Researcher: The target is a trigger factor C-terminal domain-containing protein from Candidatus Sungbacteria: MDIAKITDAFRTNIIEELGLEILPDEQKLRLLDKMASLAETRLMIRVGEKLSEAERAEFSNLMTEGDSEKIFAWLAGHGINVEEWLLEEVARLKSELQEQAKAVD

The starting nanobody is: QVQLVESGGGLVQPGGSLRLSCAASGFISINTAMSWVRQAPGEGFEWVSSINKIFGTSDGDSAKGRFTTSRDDAKNTLYLQMSNLQPEDTGVYYCATILYRGFKPTLDSWGQGTQVTVSS

The predicted pose of the binder on its target:
Amino acid sequence: MDIAKITDAFRTNIIEELGLEILPDEQKLRLLDKMASLAETRLMIRVGEKLSEAERAEFSNLMTEGDSEKIFAWLAGHGINVEEWLLEEVARLKSELQEQAKAVD
Amino acid sequence: QVQLVESGGGLVQPGGSLRLSCAASGFISINTAMSWVRQAPGEGFEWVSSINKIFGTSDGDSAKGRFTTSRDDAKNTLYLQMSNLQPEDTGVYYCATILYRGFKPTLDSWGQGTQVTVSS
Repeated sequence: MDIAKITDAFRTNIIEELGLEILPDEQKLRLLDKMASLAETRLMIRVGEKLSEAERAEFSNLMTEGDSEKIFAWLAGHGINVEEWLLEEVARLKSELQEQAKAVD
Repeated sequence: QVQLVESGGGLVQPGGSLRLSCAASGFISINTAMSWVRQAPGEGFEWVSSINKIFGTSDGDSAKGRFTTSRDDAKNTLYLQMSNLQPEDTGVYYCATILYRGFKPTLDSWGQGTQVTVSS
């Protein structure tokens, strides 16, 4: 699963639930991009917490190479399923935003 | 966009030391790396080092053993401590931010650079 699919997962539910369908399309896309970026940031923090100091250093070098397939394989070898963890962070963020929307009403 | 301003460059003799600074203004997210990149006269760009708050420092071959990269979060400032400088280290040193999207690096912002000259 890639970032575009995750952005779409946010879009299919959260725009309607937050009453944002009247926003211009450009603003909707910027909001969804920011939300996807936040979910990815939460994923990266979680990955960093799972890894040891030595593993974080190794992973840091791997990230500068920018080979996503190699990164995903390396993380899988360390017990980290990137797509599964990212979807978990997306679901958590959607739930938080839905709770905030209820509190305003 | 973050604004980046490098300083601390200058003329030193071989074996000398310099400390470069990069002051950042604006927000830098936790998943953004700050990096040093250099360009020698007539050559392409060479990655020197990067630092990411979550995963730590990554050093290029030219930096290992001689250069130390650090970051002061309170001052929003990146440092490069260079030691045992040689003529090959001459060039313009740039500070840059790198965003990761799907673990792919993208150059985001980039300063004007500071000149380092190592000559007797």

Where do they meet?

Modeller: On a mostly helical target surface, where hydrophobic residues such as Met44, Phe59 and Phe72 lie near the acidic Asp33 and Glu40. Structures and changes in binding are all computed, with no measurement to confirm them. Numbering is sequential along each chain, and each round mutates the template, the best nanobody so far.

Researcher: What does p.Gly56Leu do in CDR2?

Modeller: Predicted binding is much weaker. Gly56 makes a backbone hydrogen bond to target Ser60, whereas the mutant has no reliable placement. The loop may need glycine's flexibility.

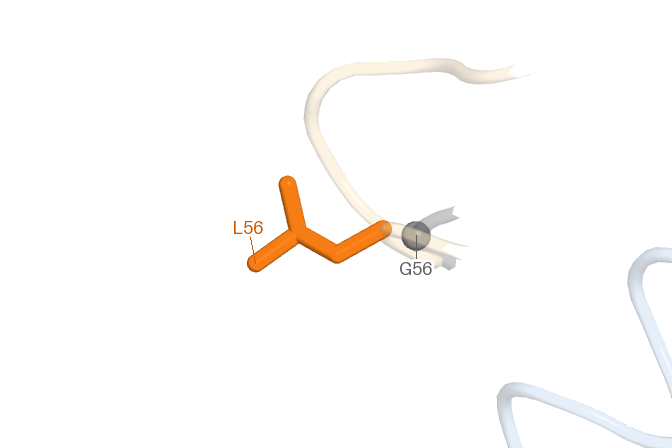
The p.Gly56Leu site, with old side chains gray, new ones orange and target residues blue, though none is near enough to appear here. Here and below, any dashes link polar atoms that lie close in one sampled model; the discussion ignores those that don't recur across predictions.

Researcher: How about p.Ile54Leu, p.Phe55Asn and p.Pro105Ala?

Modeller: They are predicted to be severely damaging, leaving the binding mode uncertain. In the template, Ile54 meets target Met44 and Ile45, Pro105 meets target Gly66, and Phe55 covers a patch including target Met44, Val47 and Phe59. Polar asparagine probably suits that patch poorly, but no mutation is isolated.

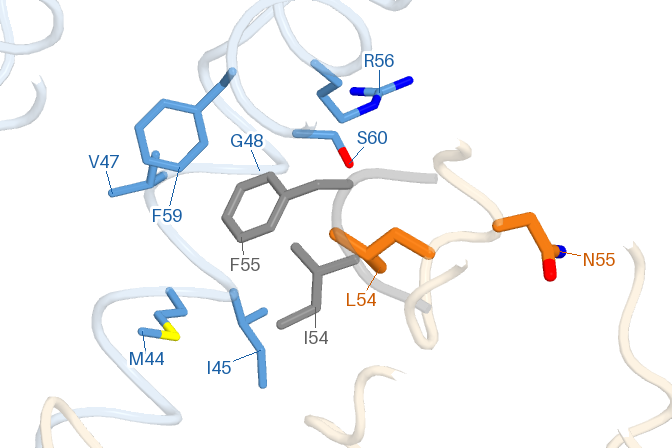
Mutations p.Phe55Asn and p.Ile54Leu, overlaid on the template pose near target Met44, Ile45 and Phe59.

Researcher: And p.Ser50Asp, p.Phe55Gly and p.Tyr100Ser?

Modeller: Predicted affinity is far lower, with no dependable pose. Ser50 only grazes target Thr64, but the rings of Phe55 and Tyr100 both cover target Met44 and Met63. Removing them plausibly strips away hydrophobic packing.

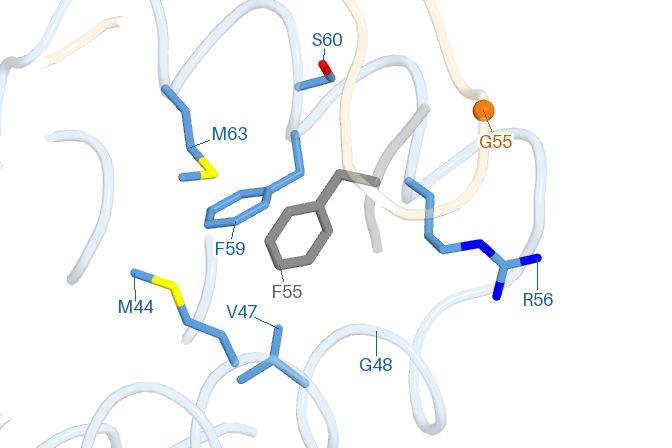
Mutation p.Phe55Gly, overlaid on the template pose near target Met44, Phe59 and Met63.

Researcher: What happens with p.Gly102Phe in CDR3?

Modeller: It is predicted to be neutral, so the template stays. The ring reaches target Ile3, Glu40 and Leu86. The backbone keeps its hydrogen bond to target Glu40 but loses one to target Ser68, perhaps offsetting the new packing.

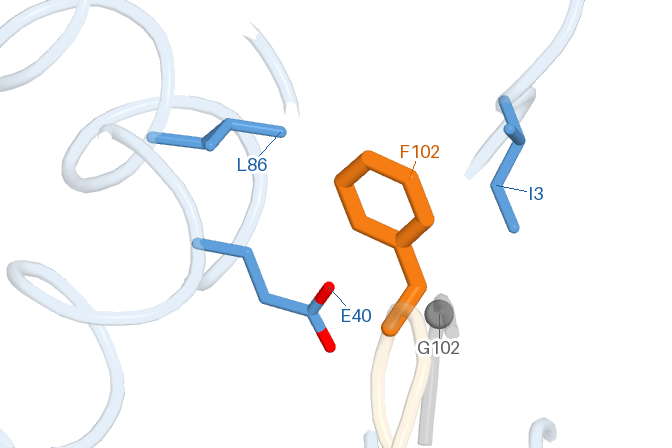
Mutation p.Gly102Phe beside target Ile3, Glu40 and Leu86.

Researcher: What about p.Phe55Asn, p.Ser58Pro and p.Tyr100Arg?

Modeller: The set is predicted to be strongly deleterious, and its pose is unresolved. Both rings over target Met44 go, as does the Ser58 hydroxyl that bonds to target Asn61. Proline may also strain CDR2.

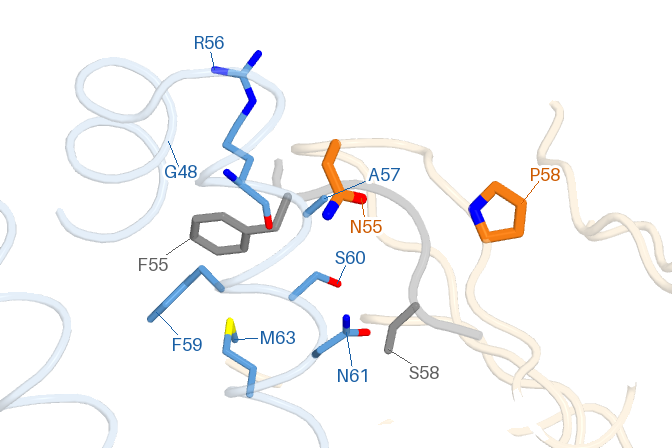
Mutations p.Phe55Asn and p.Ser58Pro, overlaid on the template pose near target Phe59, Ser60 and Asn61.

Researcher: And p.Ile98Gly, p.Gly102Phe and p.Thr106Arg?

Modeller: These are predicted to be tolerated, without gain, and are not kept. Binder positions 98 and 106 make no lasting contact before or after. Phe102 reaches target Ile3 and Leu86, and Arg101 gains a salt bridge to target Glu40, but Ser58 loses its bond to target Asn61.

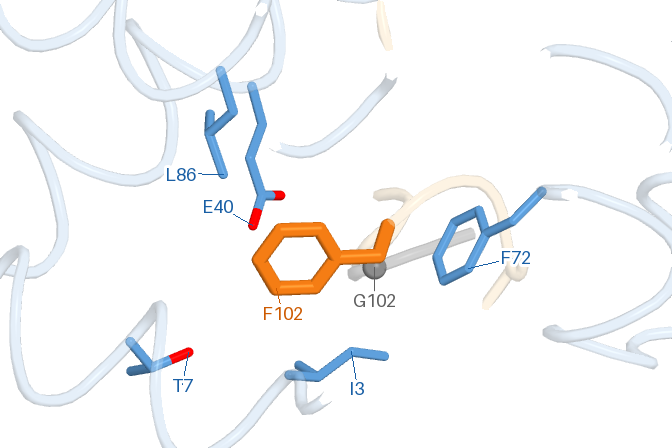
Mutation p.Gly102Phe among target Ile3, Glu40, Phe72 and Leu86.

Researcher: How do p.Ile54Glu, p.Tyr100Leu and p.Gly102Asn fare?

Modeller: Predicted binding is far weaker, and no clear pose emerges. Glutamate puts a charge where Ile54 lay against target Met44 and Ile45, a likely penalty, although either CDR3 mutation could contribute.

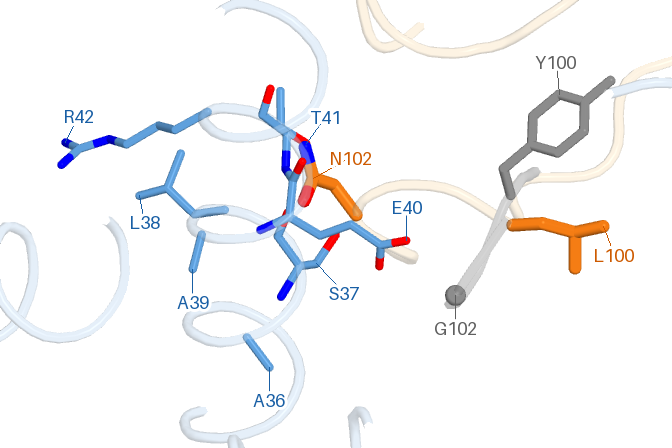
Mutations p.Tyr100Leu and p.Gly102Asn, overlaid on the template pose near target Ser37, Glu40 and Thr41.

Researcher: What of p.Ile30Val, p.Ser58Ala and p.Gly102Phe?

Modeller: Predicted affinity is higher, and this becomes the template. Binder position 30 shifts from target Ile45 to Thr41. Ala58 still rests on target Ser60 and Asn61, and the hydrogen bond to the latter now comes from binder Asp59's backbone. Phe102 packs as in round four. Alone it was neutral, so the gain seems to need one or both of the other mutations.

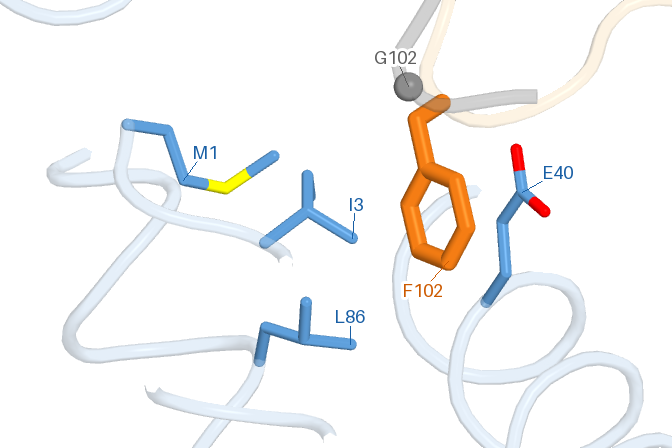
Mutation p.Gly102Phe beside target Met1, Ile3, Glu40 and Leu86.

Researcher: What does p.Phe55Asp do?

Modeller: It is predicted to be highly damaging, with no trustworthy pose. This isolates Phe55, whose ring lies on target Met44, Val47, Phe59 and Met63. A short, charged side chain would cover them poorly and be costly to bury.

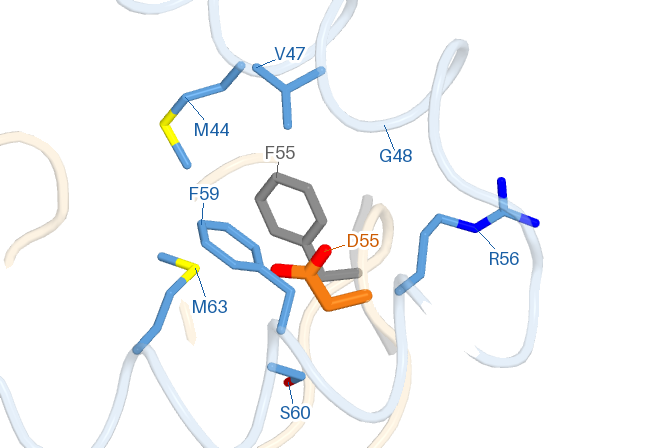
Mutation p.Phe55Asp, overlaid on the template pose near target Met44, Val47 and Phe59.

Researcher: And p.Gly56Asp?

Modeller: Predicted affinity is much lower. The backbone bond to target Ser60 survives, and Phe55 merely loses touch with target Arg56, so the contacts explain little. As with leucine, a side chain here may disturb the loop.

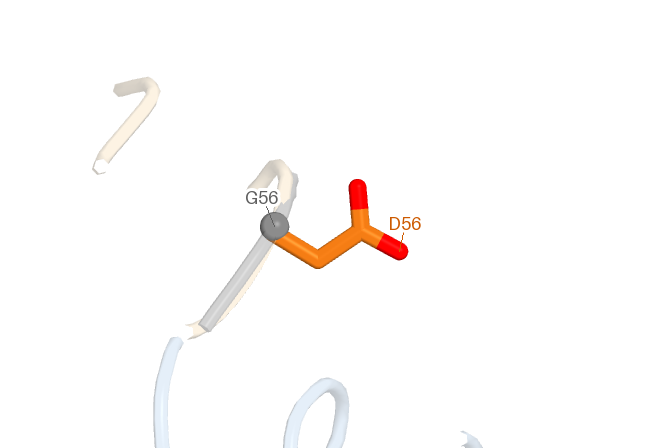
The p.Gly56Asp site, with no target residue near enough to draw.

Researcher: What about p.Asn31Leu in CDR1?

Modeller: It is predicted to be beneficial and joins the template. Asn31 hydrogen-bonded to target Thr41 and touched target Met44. Leucine gives up the bond and packs against target Glu40 and Met44. Nonpolar contact seems worth more here, since an exposed hydrogen bond competes with water.

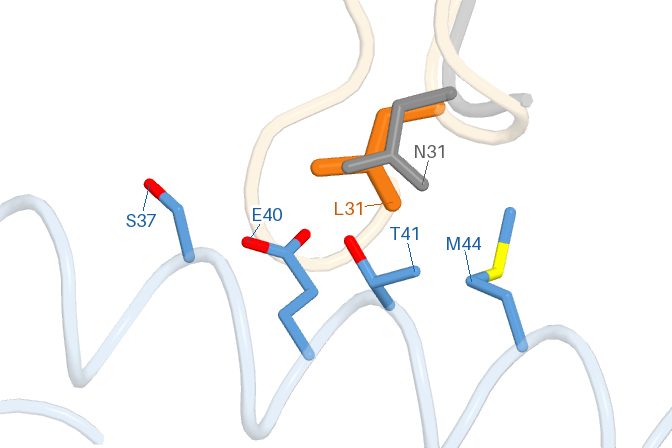
Mutation p.Asn31Leu beside target Glu40, Thr41 and Met44.

Researcher: How do p.Thr32Ser, p.Asn52Phe and p.Phe102Tyr fare?

Modeller: Predicted binding is stronger, and all three are carried forward. Binder position 32 still has no stable contact. Phe52 lies on target Ser60, Met63 and Thr64, where asparagine made no lasting contact, and takes over some packing from Phe55. Tyr102 adds target Met1 to its neighbours. Either ring could be helping.

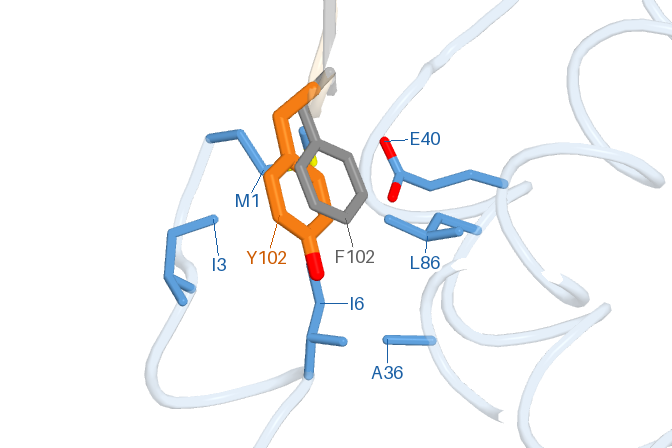
Mutation p.Phe102Tyr among target Met1, Ile3, Glu40 and Leu86.

Researcher: And p.Gly56Tyr, p.Thr57Ser and p.Arg101Asn?

Modeller: They are predicted to be very deleterious, with no settled placement. Thr57 only brushes target Ser60. Likelier causes are replacing Gly56 again and removing Arg101, whose positive charge pairs with target Asp33 and Glu40.

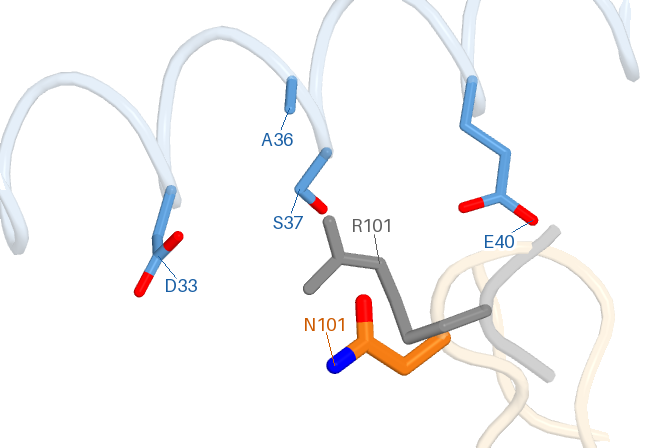
Mutation p.Arg101Asn near target Asp33, Ser37 and Glu40.

Researcher: What happens with p.Phe103His?

Modeller: Predicted affinity is far lower, and the pose becomes uncertain. Phe103 sits in a pocket lined by target Leu43, Ile71, Phe72, Leu75 and Val82, among others. Histidine is smaller and more polar, probably a poor match for those greasy walls.

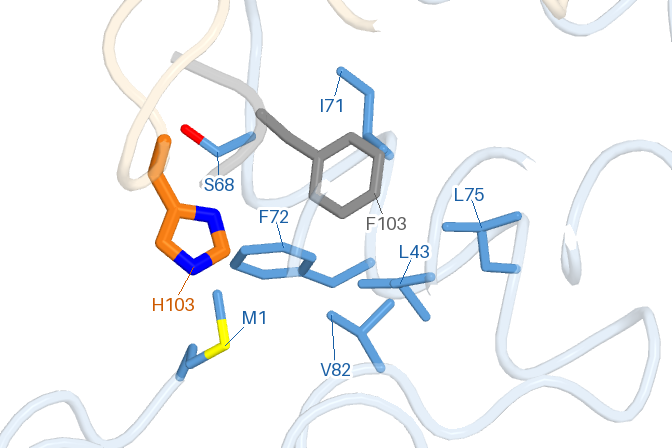
Mutation p.Phe103His, overlaid on the template pose among target Leu43, Ile71, Phe72 and Val82.

Researcher: What about p.Phe52Ser?

Modeller: Predicted binding is much weaker. Serine loses the ring's packing on target Ser60, Met63 and Thr64. The Gly56 bond to target Ser60 and the Arg101 bridge to target Asp33 also go, suggesting that Phe52 steadies the wider interface.

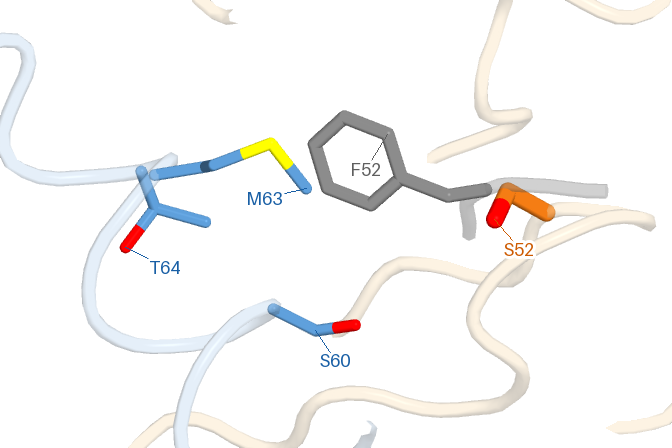
Mutation p.Phe52Ser beside target Ser60, Met63 and Thr64.

Researcher: And p.Phe55Trp, p.Ala58Ser and p.Phe103Tyr?

Modeller: The combination is predicted to be heavily damaging. Ser58 gains hydrogen bonds to target Asn61 and Thr64, but Trp55 loses target Val47 and Gly48, and Tyr103 loses target Leu43, Phe59, Leu75 and Val82. The larger side chains may seat poorly, outweighing the new bonds.

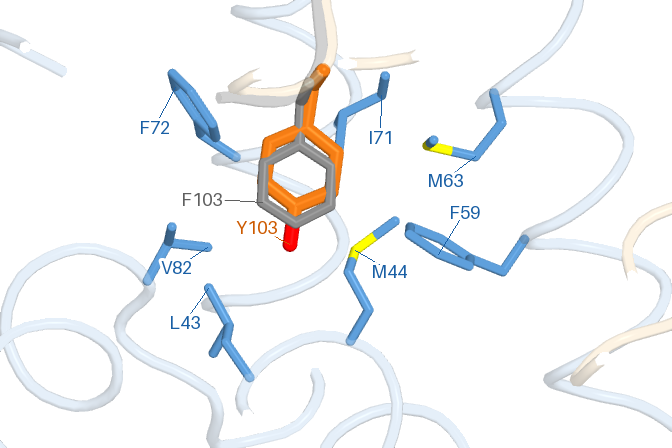
Mutation p.Phe103Tyr among target Leu43, Met44, Ile71 and Phe72.

Researcher: What do p.Thr57His, p.Ala58Gln and p.Pro105Asn do?

Modeller: Predicted affinity is much lower, without a credible pose. Bulkier CDR2 residues may crowd target Ser60 and Asn61, while losing Pro105, which rests on target Gly66, may loosen CDR3. Their effects cannot be separated.

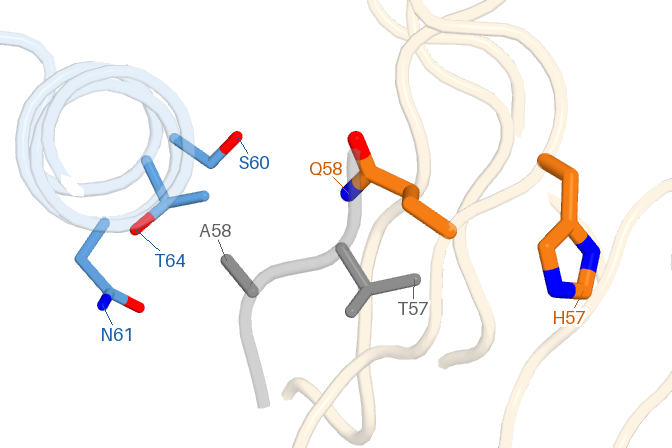
Mutations p.Ala58Gln and p.Thr57His, overlaid on the template pose near target Ser60, Asn61 and Thr64.

Researcher: How about p.Val30Asp, p.Phe55Tyr and p.Tyr102Trp?

Modeller: Predicted binding is far weaker. Asp30 only skims target Thr41, where valine packed. Tyr55 bonds to the backbone of target Met44 but loses target Val47, and Trp102 loses target Met1. Arg101 also drops its bridge to target Asp33. Several small losses may add up.

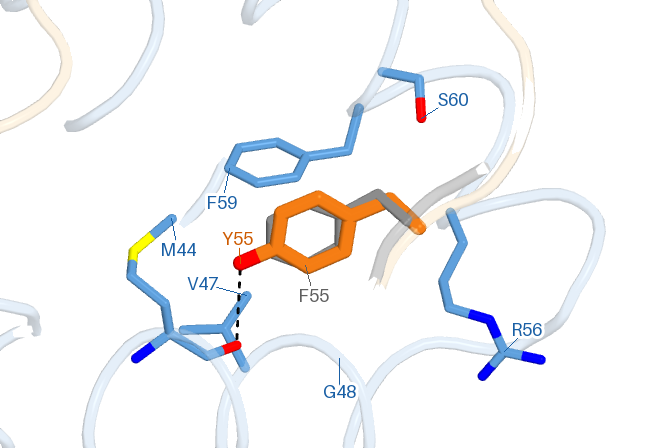
Mutation p.Phe55Tyr near target Met44, Val47 and Phe59.

Researcher: Which design is best overall?

Modeller: The template from round twelve, carrying p.Ile30Val, p.Asn31Leu, p.Thr32Ser, p.Asn52Phe, p.Ser58Ala and p.Gly102Tyr. Its interface is confidently modelled, and its predicted affinity is far higher than at the start: QVQLVESGGGLVQPGGSLRLSCAASGFISVLSAMSWVRQAPGEGFEWVSSIFKIFGTADGDSAKGRFTTSRDDAKNTLYLQMSNLQPEDTGVYYCATILYRYFKPTLDSWGQGTQVTVSS

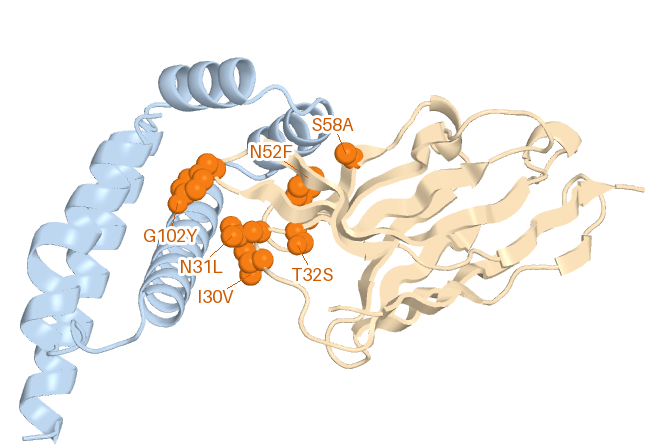
The final complex, with the target pale blue, the binder pale orange and side chains that differ from the start as orange spheres.

Researcher: What does this target want from a binder?

Modeller: The predictions favor well-fitted hydrophobic side chains: Phe103 in the pocket by target Phe72, Phe55 on the patch around target Val47, and Phe52 and Leu31 against target Met63 and Met44, respectively. They also favor keeping Gly56. With less direct evidence, they support Tyr100 on target Met63, Tyr102 near target Ile3, positively charged Arg101 facing target Asp33 and Glu40, and compact Val30 and Ala58. They argue against side chains at binder position 56, polar replacements for the three phenylalanines, and trading close packing for extra hydrogen bonds.